The binder covers a patch of bacterial phosphoribosylglycinamide formyltransferase made up of an exposed strand, the loops at either end of it and the helices on either side. The starting design, a 77-residue minibinder, pairs one of its own strands with the target's and lays its first helix alongside.

Target sequence: MKRIGVLVSGGGSNLQAIIDSIDNGSLEAEIAVVISNKPGVFALERASTHGIPTLVIDHRGFAVNHEFDAAILKVLLEYRVDLVCLAGFLRILDRILTDAYPNRVLNIHPALLPAFGGKGMYGHHVHEAVIASGTKYSGATVHLVTPETDIGPIIRQGIVAITDTDTPETLAEKVLKIEHQIYPEAIKSVLEERIIIDGMRTRENLGRESK

Starting binder sequence: MLTWEEKAFKIHKEFVKLIKENGLKVKNYLIIKPKKLILIGKVDGEELELIFTKENSDEADKYAKRVLEYVEKVLKQ

Folding the sequences together gives this model.
Amino acid sequence: MKRIGVLVSGGGSNLQAIIDSIDNGSLEAEIAVVISNKPGVFALERASTHGIPTLVIDHRGFAVNHEFDAAILKVLLEYRVDLVCLAGFLRILDRILTDAYPNRVLNIHPALLPAFGGKGMYGHHVHEAVIASGTKYSGATVHLVTPETDIGPIIRQGIVAITDTDTPETLAEKVLKIEHQIYPEAIKSVLEERIIIDGMRTRENLGRESK
Amino acid sequence: MLTWEEKAFKIHKEFVKLIKENGLKVKNYLIIKPKKLILIGKVDGEELELIFTKENSDEADKYAKRVLEYVEKVLKQ
Repeated sequence: MKRIGVLVSGGGSNLQAIIDSIDNGSLEAEIAVVISNKPGVFALERASTHGIPTLVIDHRGFAVNHEFDAAILKVLLEYRVDLVCLAGFLRILDRILTDAYPNRVLNIHPALLPAFGGKGMYGHHVHEAVIASGTKYSGATVHLVTPETDIGPIIRQGIVAITDTDTPETLAEKVLKIEHQIYPEAIKSVLEERIIIDGMRTRENLGRESK
Repeated sequence: MLTWEEKAFKIHKEFVKLIKENGLKVKNYLIIKPKKLILIGKVDGEELELIFTKENSDEADKYAKRVLEYVEKVLKQ
């Protein structure tokens, strides 16, 4: 059974989508550990009430960021994590983590990267920027995080249309639904080793069937 | 020989296993700090706090094992 470590900073709705996909059998994996950098967030409740090992590593309790990231890495290794999934995790990962999990750190972003990424583009701010830009489409992107870049090769994207009556709030709801669909699907593809990486491009090997 | 941190991780995993096997939906967290690990739990309406440090790890481990045995006994009732 492949083992997932999930990093969170907040409500954990993508964590819940991963839990639900495991529970309904569409994703064959185990969530070995959930790590939050903040105490008291709802994601902790989601994890602990589903019998998932749940840890809090508050970045503010560490003198330097390297020590914080090293503590996360120690936990991931202790719980024998095979794949790291960032699910609303608001801290930039140190190279120590991405070097230890080559092509095994995933993030989901609530926009169609490379558009609407970068500094300050998280949570509701993304949807505010998208609406203000006048674009007609938005969506979500699942991508790798590598030692070289926080926005690595894209694994999967999902598209939503923006209507004339959409607000940042209604767009956020639409995008969240697509996030909940594509993140478990992307995780499955990575765990089944169907992703072929070529620079910043990926392709999925779908042609092989087991007999 | 386990380090003081490894003792805390092992006890945390045992708590989570007991809770999951008995269908319980209660808080059980391990809080990681530079020099101590704090296991927070709730069993049978009672809140638990187990603190592991390098200095107390043998005593904390022994106490935690007795707590686990008590919890298991309570859950079988």

All structures and binding outcomes here come from a computer model's assessment of the interface, and none has been measured. Each variant is made from the template, meaning the best design so far, and is compared with it. Substitutions are always in the binder.

## F9W

F9, on the binder's first helix, rests against target V75 and E78. What happens when it becomes the larger tryptophan?

Result: F9W is strongly disfavored by the calculation, and the binder can no longer be placed reliably. The site may lack room for a double ring.

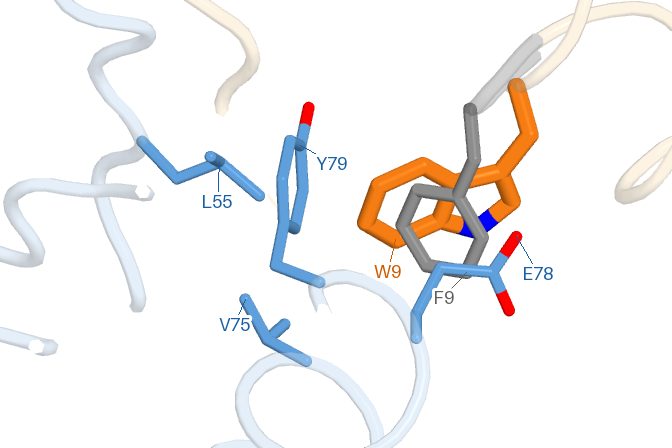
F9W near target L55, V75, E78 and Y79, with the old side chain gray, the new one orange and target residues blue. Each close-up shows one of several predicted models, with close polar atoms joined by dashes; a bond that most other predictions lack is treated as absent in the text.

## L30I

On the binder's strand, L30 makes backbone hydrogen bonds with target T54 and V56, while its side chain meets L55. How does its isomer, isoleucine, compare?

Result: Computed binding goes down. I30 keeps the same contacts, so they do not explain the loss, though branching nearer the backbone may alter the fit.

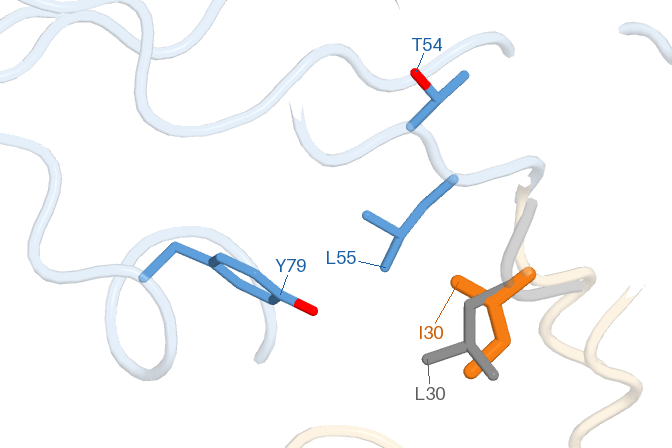
L30I beside target T54, L55 and Y79.

## L30E

What if the same leucine, lying against target L55, is exchanged for a charged glutamate?

Result: The predicted effect is strongly negative, and no dependable binding arrangement emerges. A likely cause is the cost of stripping water from a carboxylate beside a hydrophobic residue.

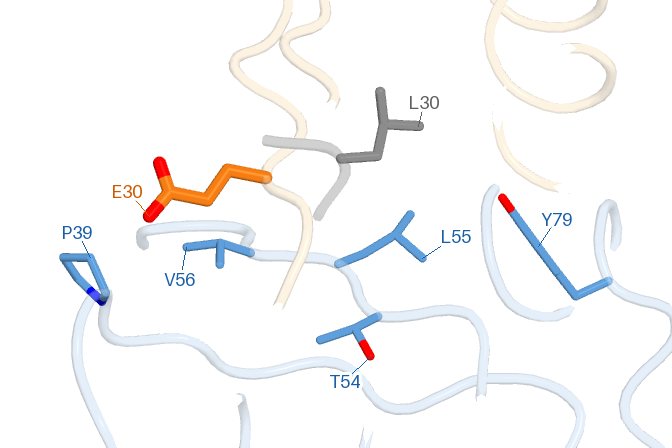
L30E, overlaid on the template's pose, with target P39, T54, L55, V56 and Y79.

## E5W, V16M and I32F

Binder E5 forms a salt bridge with target K74, and V16 sits against target G51 and P53. Binder I32 touches target L55 and I57 and bonds to the V56 backbone. What follows when all three grow?

Result: The modelled interface deteriorates sharply. W5 only grazes K74, and M16 adds target I52. F32 keeps its backbone bond but trades L55 for target A71, K74 and V75. Binder V26 and N28 also gain backbone hydrogen bonds to target S48. The lost salt bridge or crowding at position 32 could be responsible, but their effects cannot be separated.

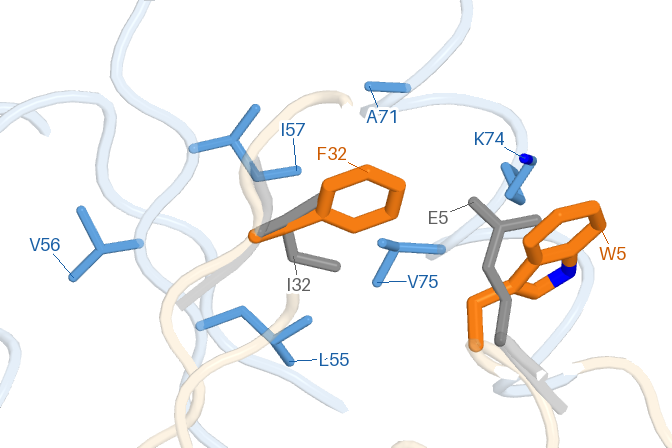
I32F and E5W among target L55, V56, I57, A71, K74 and V75.

## E5S

Binder E5 pairs its negative charge with target K74. What does a small, neutral serine do in its place?

Result: E5S is predicted to weaken binding greatly, although S5 makes a hydrogen bond to K74. Together with the tryptophan variant, this suggests that the charge itself matters here.

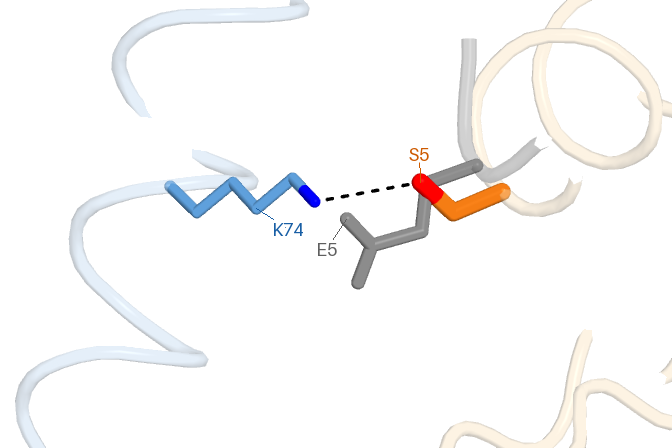
E5S beside target K74.

## V16I

Binder V16 lies on the target loop at G51 and P53. What difference does isoleucine's extra carbon make?

Result: The calculation disfavors V16I. I16 keeps P53 but loses G51, while binder V26 and N28 gain backbone hydrogen bonds to target S48. The added bulk may shift the helix on this loop.

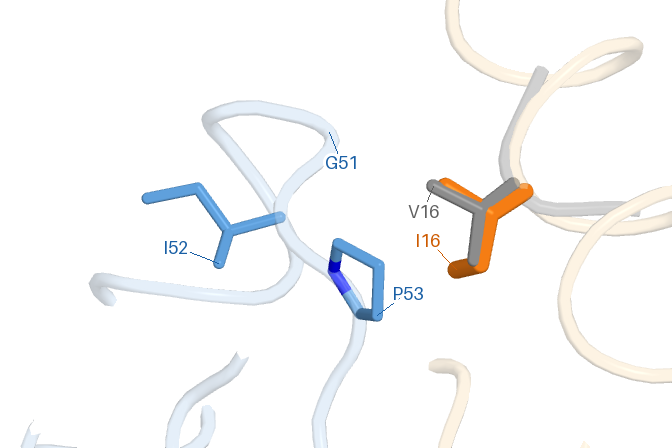
V16I with target G51, I52 and P53.

## H12M

Binder H12 touches target P53, T54 and L55 and makes a hydrogen bond to target Y79. How does a flexible, nonpolar methionine fare here?

Result: Computed binding falls steeply, and the binder's position becomes uncertain. Methionine has neither a flat ring nor a good hydrogen-bonding group, and both may count.

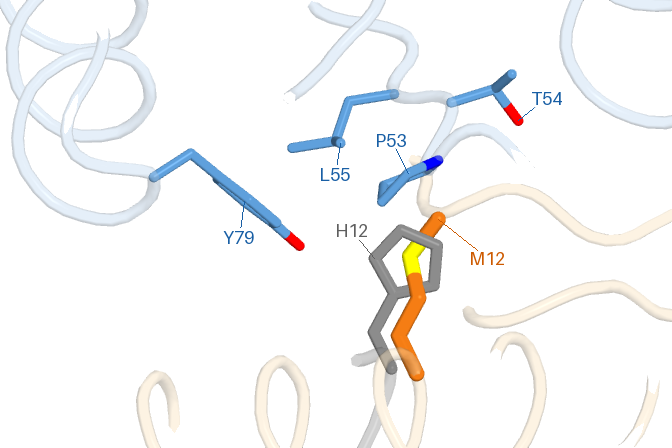
H12M with target P53, T54, L55 and Y79.

## I32V

Binder I32 lies against target L55 and I57 and pairs with the backbone of V56. What comes of trimming it by one carbon?

Result: The modelled interface improves, and I32V joins the template. V32 has the same partners, so the contacts offer no explanation. Perhaps the smaller side chain lets the paired strands settle more comfortably.

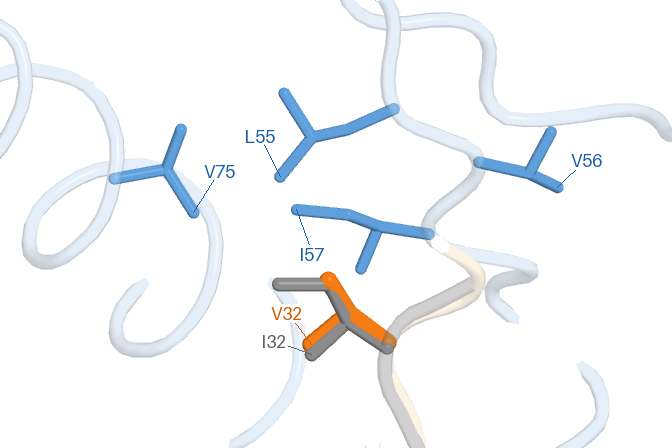
I32V with target L55, V56, I57 and V75.

## L30A

Binder L30 still touches target L55 and bonds to the backbone of T54 and V56. What if its side chain is cut to a methyl group?

Result: The predicted effect is large and negative. A30 retains those contacts, but binder K20 leaves target G51 and binder K25 leaves target T49. Binder E6 also moves away from the like charge of target E78. Leucine's bulk probably helps seat the whole binder.

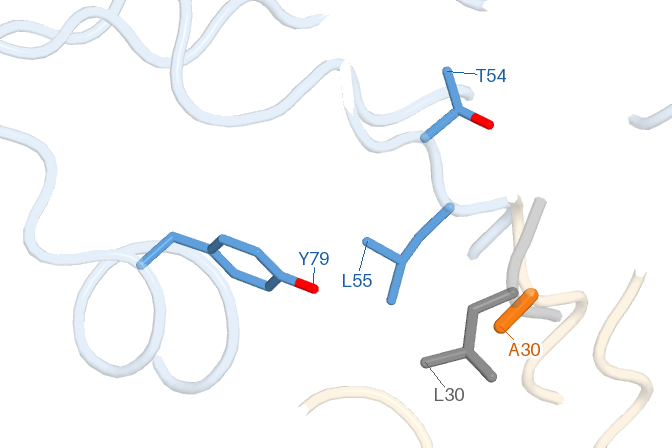
L30A beside target T54, L55 and Y79.

## N28S

N28, on the binder's strand, only brushes target S48 and T54. How does the interface respond to the shorter serine?

Result: N28S is heavily disfavored by the calculation, which finds no convincing placement for the binder. The sparse contacts do not account for this; asparagine may help shape the beginning of the strand.

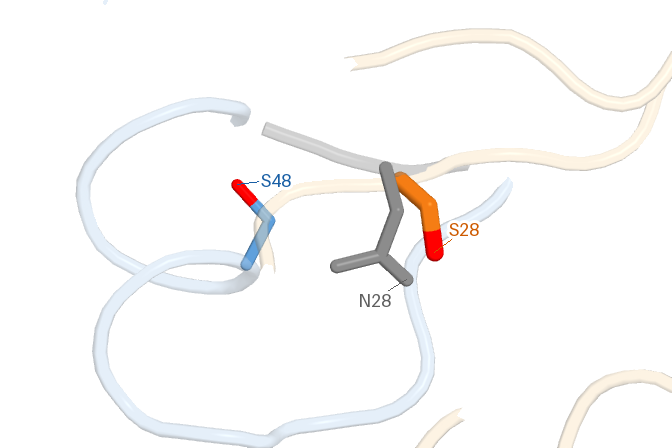
N28S, overlaid on the template's pose, near target S48.

## K13L

Binder K13 forms a salt bridge with target E78, bonds to that residue's backbone and leans on target Y79. What happens with an uncharged leucine?

Result: Computed binding is essentially unchanged, and the template keeps K13. L13 touches target P53 and Y79, and binder H12 gains packing against Y79. Nonpolar contact may make up for the lost polar bonds.

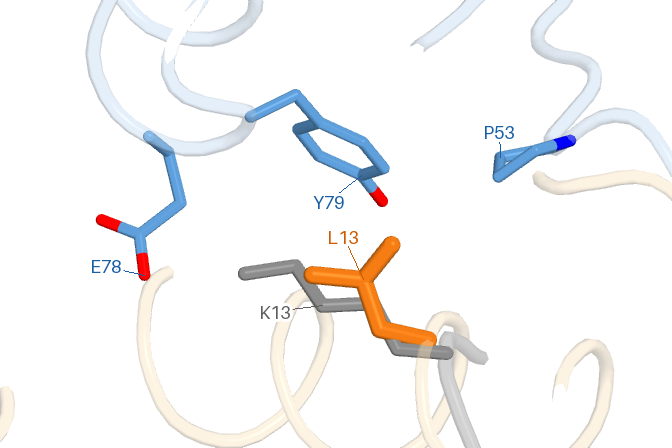
K13L with target P53, E78 and Y79.

## K27H, Y29N and K33L

Binder Y29 rests on target T54 and V56. Binder K27 hardly reaches target E45 and S48, and binder K33 just skims target F62. What is the effect of replacing all three?

Result: The predicted effect is about neutral, and none is carried forward. N29 makes a hydrogen bond to T54, while H27 and L33 remain peripheral. Binder N28 gains hydrogen bonds to target S48, and F9 reaches target K74. These gains may offset the loss of the tyrosine's packing.

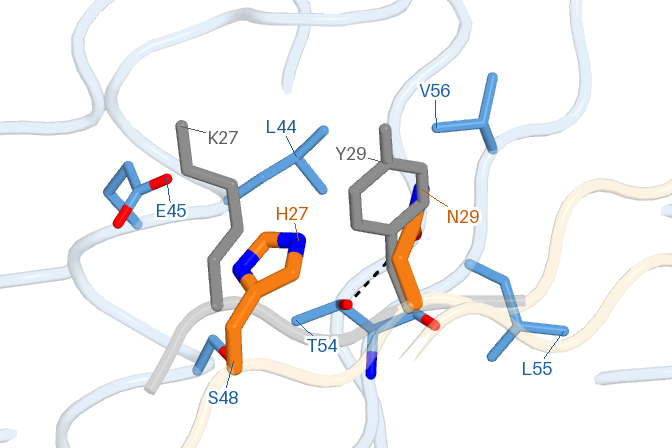
Y29N and K27H with target L44, E45, S48, T54, L55 and V56.

## V26T

V26, in a binder loop, makes only glancing contact with target S48 and T49. What does threonine, similar in shape but bearing a hydroxyl, do here?

Result: V26T is predicted to strengthen binding and enters the template. T26 itself still scarcely meets the target, but its neighbor K27 gains a salt bridge with target E45. The benefit may therefore be indirect, through the way the loop sits.

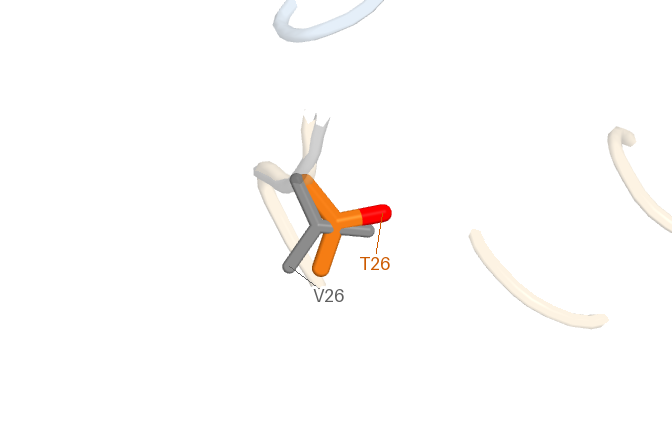
The V26T substitution in the binder, with no target residue near enough to be drawn.

## K27G

Binder K27 now lies against target E45 and pairs with its charge. What if glycine removes the side chain altogether?

Result: The modelled interface deteriorates. The salt bridge is gone, and G27 has only a faint contact with target S48. Both the missing charge pair and a more flexible loop could contribute.

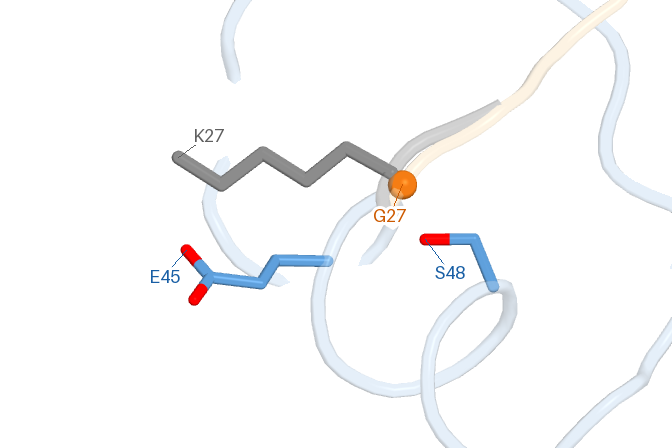
K27G near target E45 and S48.

## K13P, T26V and Y29E

Binder K13 engages target E78 and Y79, T26 lightly touches target S48 and T49, and Y29 covers target T54 and V56. How do proline, a return to valine and glutamate work in combination?

Result: Computed binding goes down markedly. P13 keeps only Y79, E29 keeps only V56, and V26 grazes S48. Binder K27 loses target E45 and V32 loses target L55, although E5 gains packing against target K74. Proline is a plausible culprit because it interrupts a helix's backbone hydrogen bonds, but the variant also undoes V26T.

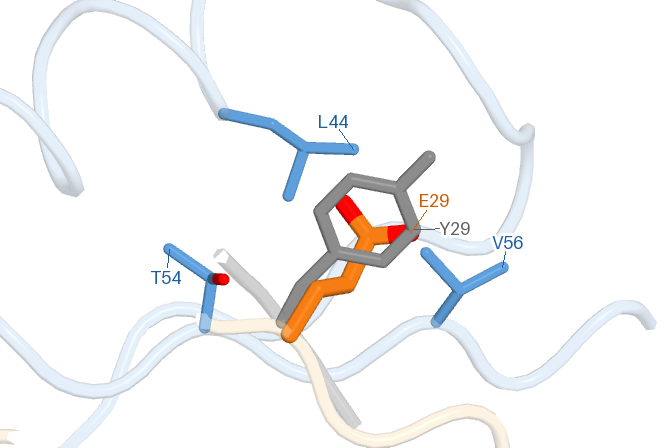
Y29E with target L44, T54 and V56.

## Y29E, I31W and D44E

Binder Y29 lies on target T54 and V56, I31 only just reaches V56, and binder D44 has no consistent contact with the target. What happens when the strand loses a ring at 29 and gains one at 31, while the acid at 44 lengthens?

Result: The variant is favored by the calculation, and all three substitutions enter the template. W31 settles against target P39 and V56, E29 makes little contact, and binder E44 stays off the interface. Binder N28 gains hydrogen bonds to the backbone of target I52 and T54, and F9 reaches target K74. Meanwhile, binder V16 loses target G51 and K27 loses target E45. The tryptophan's packing and the asparagine's bonds are plausible sources of the gain, but no single substitution can be credited.

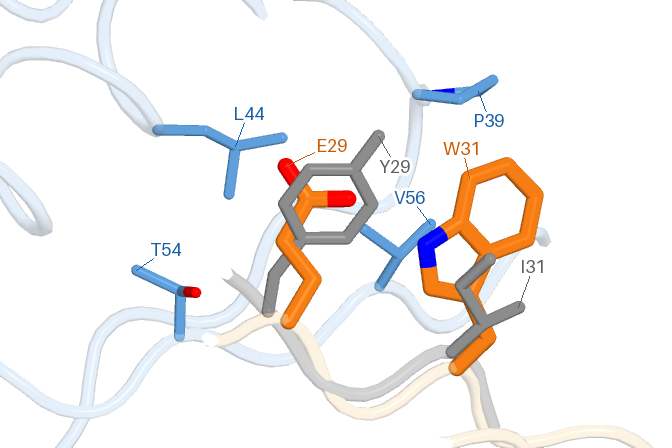
Y29E and I31W with target P39, L44, T54 and V56.

## L30F

Binder L30 continues to touch target L55 between its backbone bonds to T54 and V56. How does a larger, aromatic side chain compare?

Result: L30F is predicted to weaken binding severely. F30 keeps L55 and V56 but loses the backbone bond to T54. Binder N28 loses its bonds to the target backbone, and K25 leaves target T49. The ring may wedge this end of the strand pair apart.

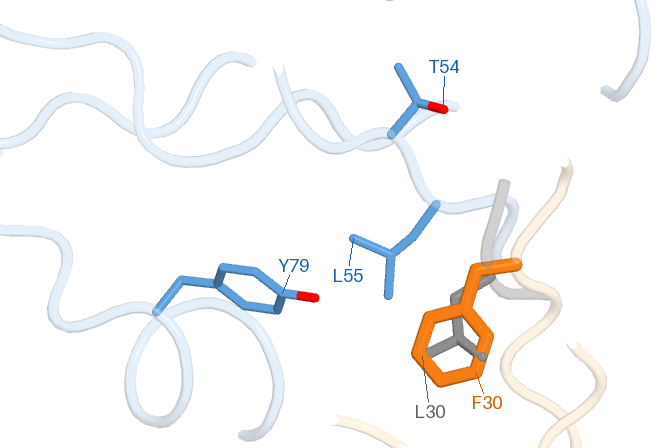
L30F beside target T54, L55 and Y79.

## H12F

Binder H12 now nestles against target P53, L55 and Y79, with a hydrogen bond to Y79. What does a purely nonpolar ring do there?

Result: The predicted effect is negative. F12 touches target P53, T54 and L55 but loses Y79. Binder N28 loses its bonds to the target backbone, and F9 leaves target K74. Methionine cost more, albeit in an earlier template, which suggests that a ring supplies part of what this site needs and the hydrogen bond adds to it.

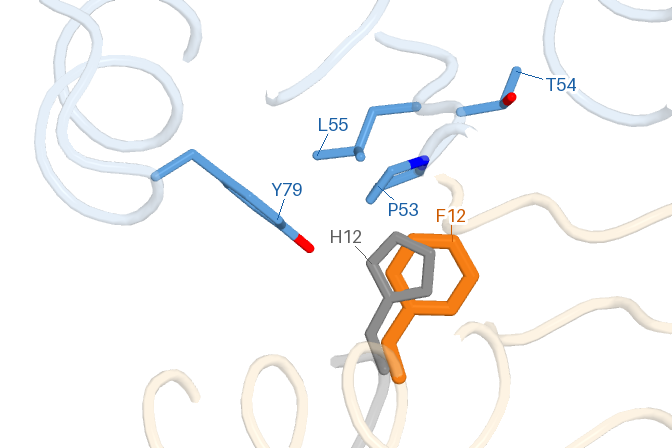
H12F with target P53, T54, L55 and Y79.

## The final design

The best design carries V26T, Y29E, I31W, I32V and D44E. The calculation favors it by a wide margin over the starting design, and its interface is predicted with confidence.

Final binder sequence: MLTWEEKAFKIHKEFVKLIKENGLKTKNELWVKPKKLILIGKVEGEELELIFTKENSDEADKYAKRVLEYVEKVLKQ

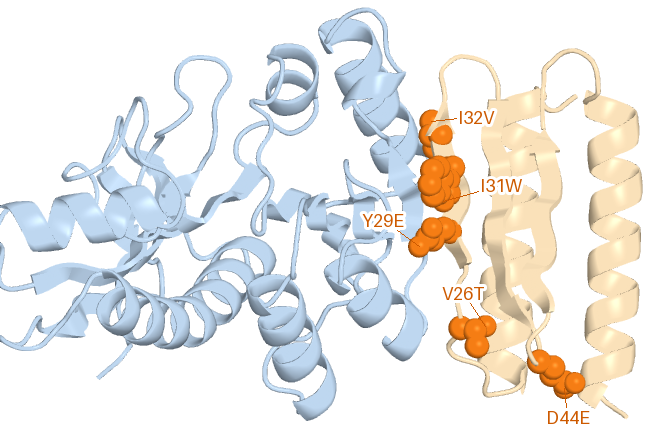
The final complex, with the target pale blue, the binder pale orange and side chains that differ from the start as orange spheres.

What, then, does this target want from a binder? The predictions favor a strand that pairs with the backbone of target T54 and V56, with leucine at binder position 30 against target L55 and a compact valine at 32 against target I57. Asparagine at 28 bonds to the target backbone, and threonine is preferred to valine at 26. Tryptophan at 31 covers target P39 and V56, although its contribution is not isolated.

On the binder's helix, the predictions favor glutamate at 5 facing target K74, phenylalanine at 9 over target V75, histidine at 12 bonded to target Y79 and valine at 16 against target P53. Position 13 accepts lysine or leucine, and position 29 can do without its ring.

They argue against adding bulk at 9 or 16, removing the charge at 5, giving up the polar ring at 12, placing glycine at 27 or shortening the side chain at 28. At position 30, smaller, larger, differently branched and charged replacements are all predicted to bind less well than leucine.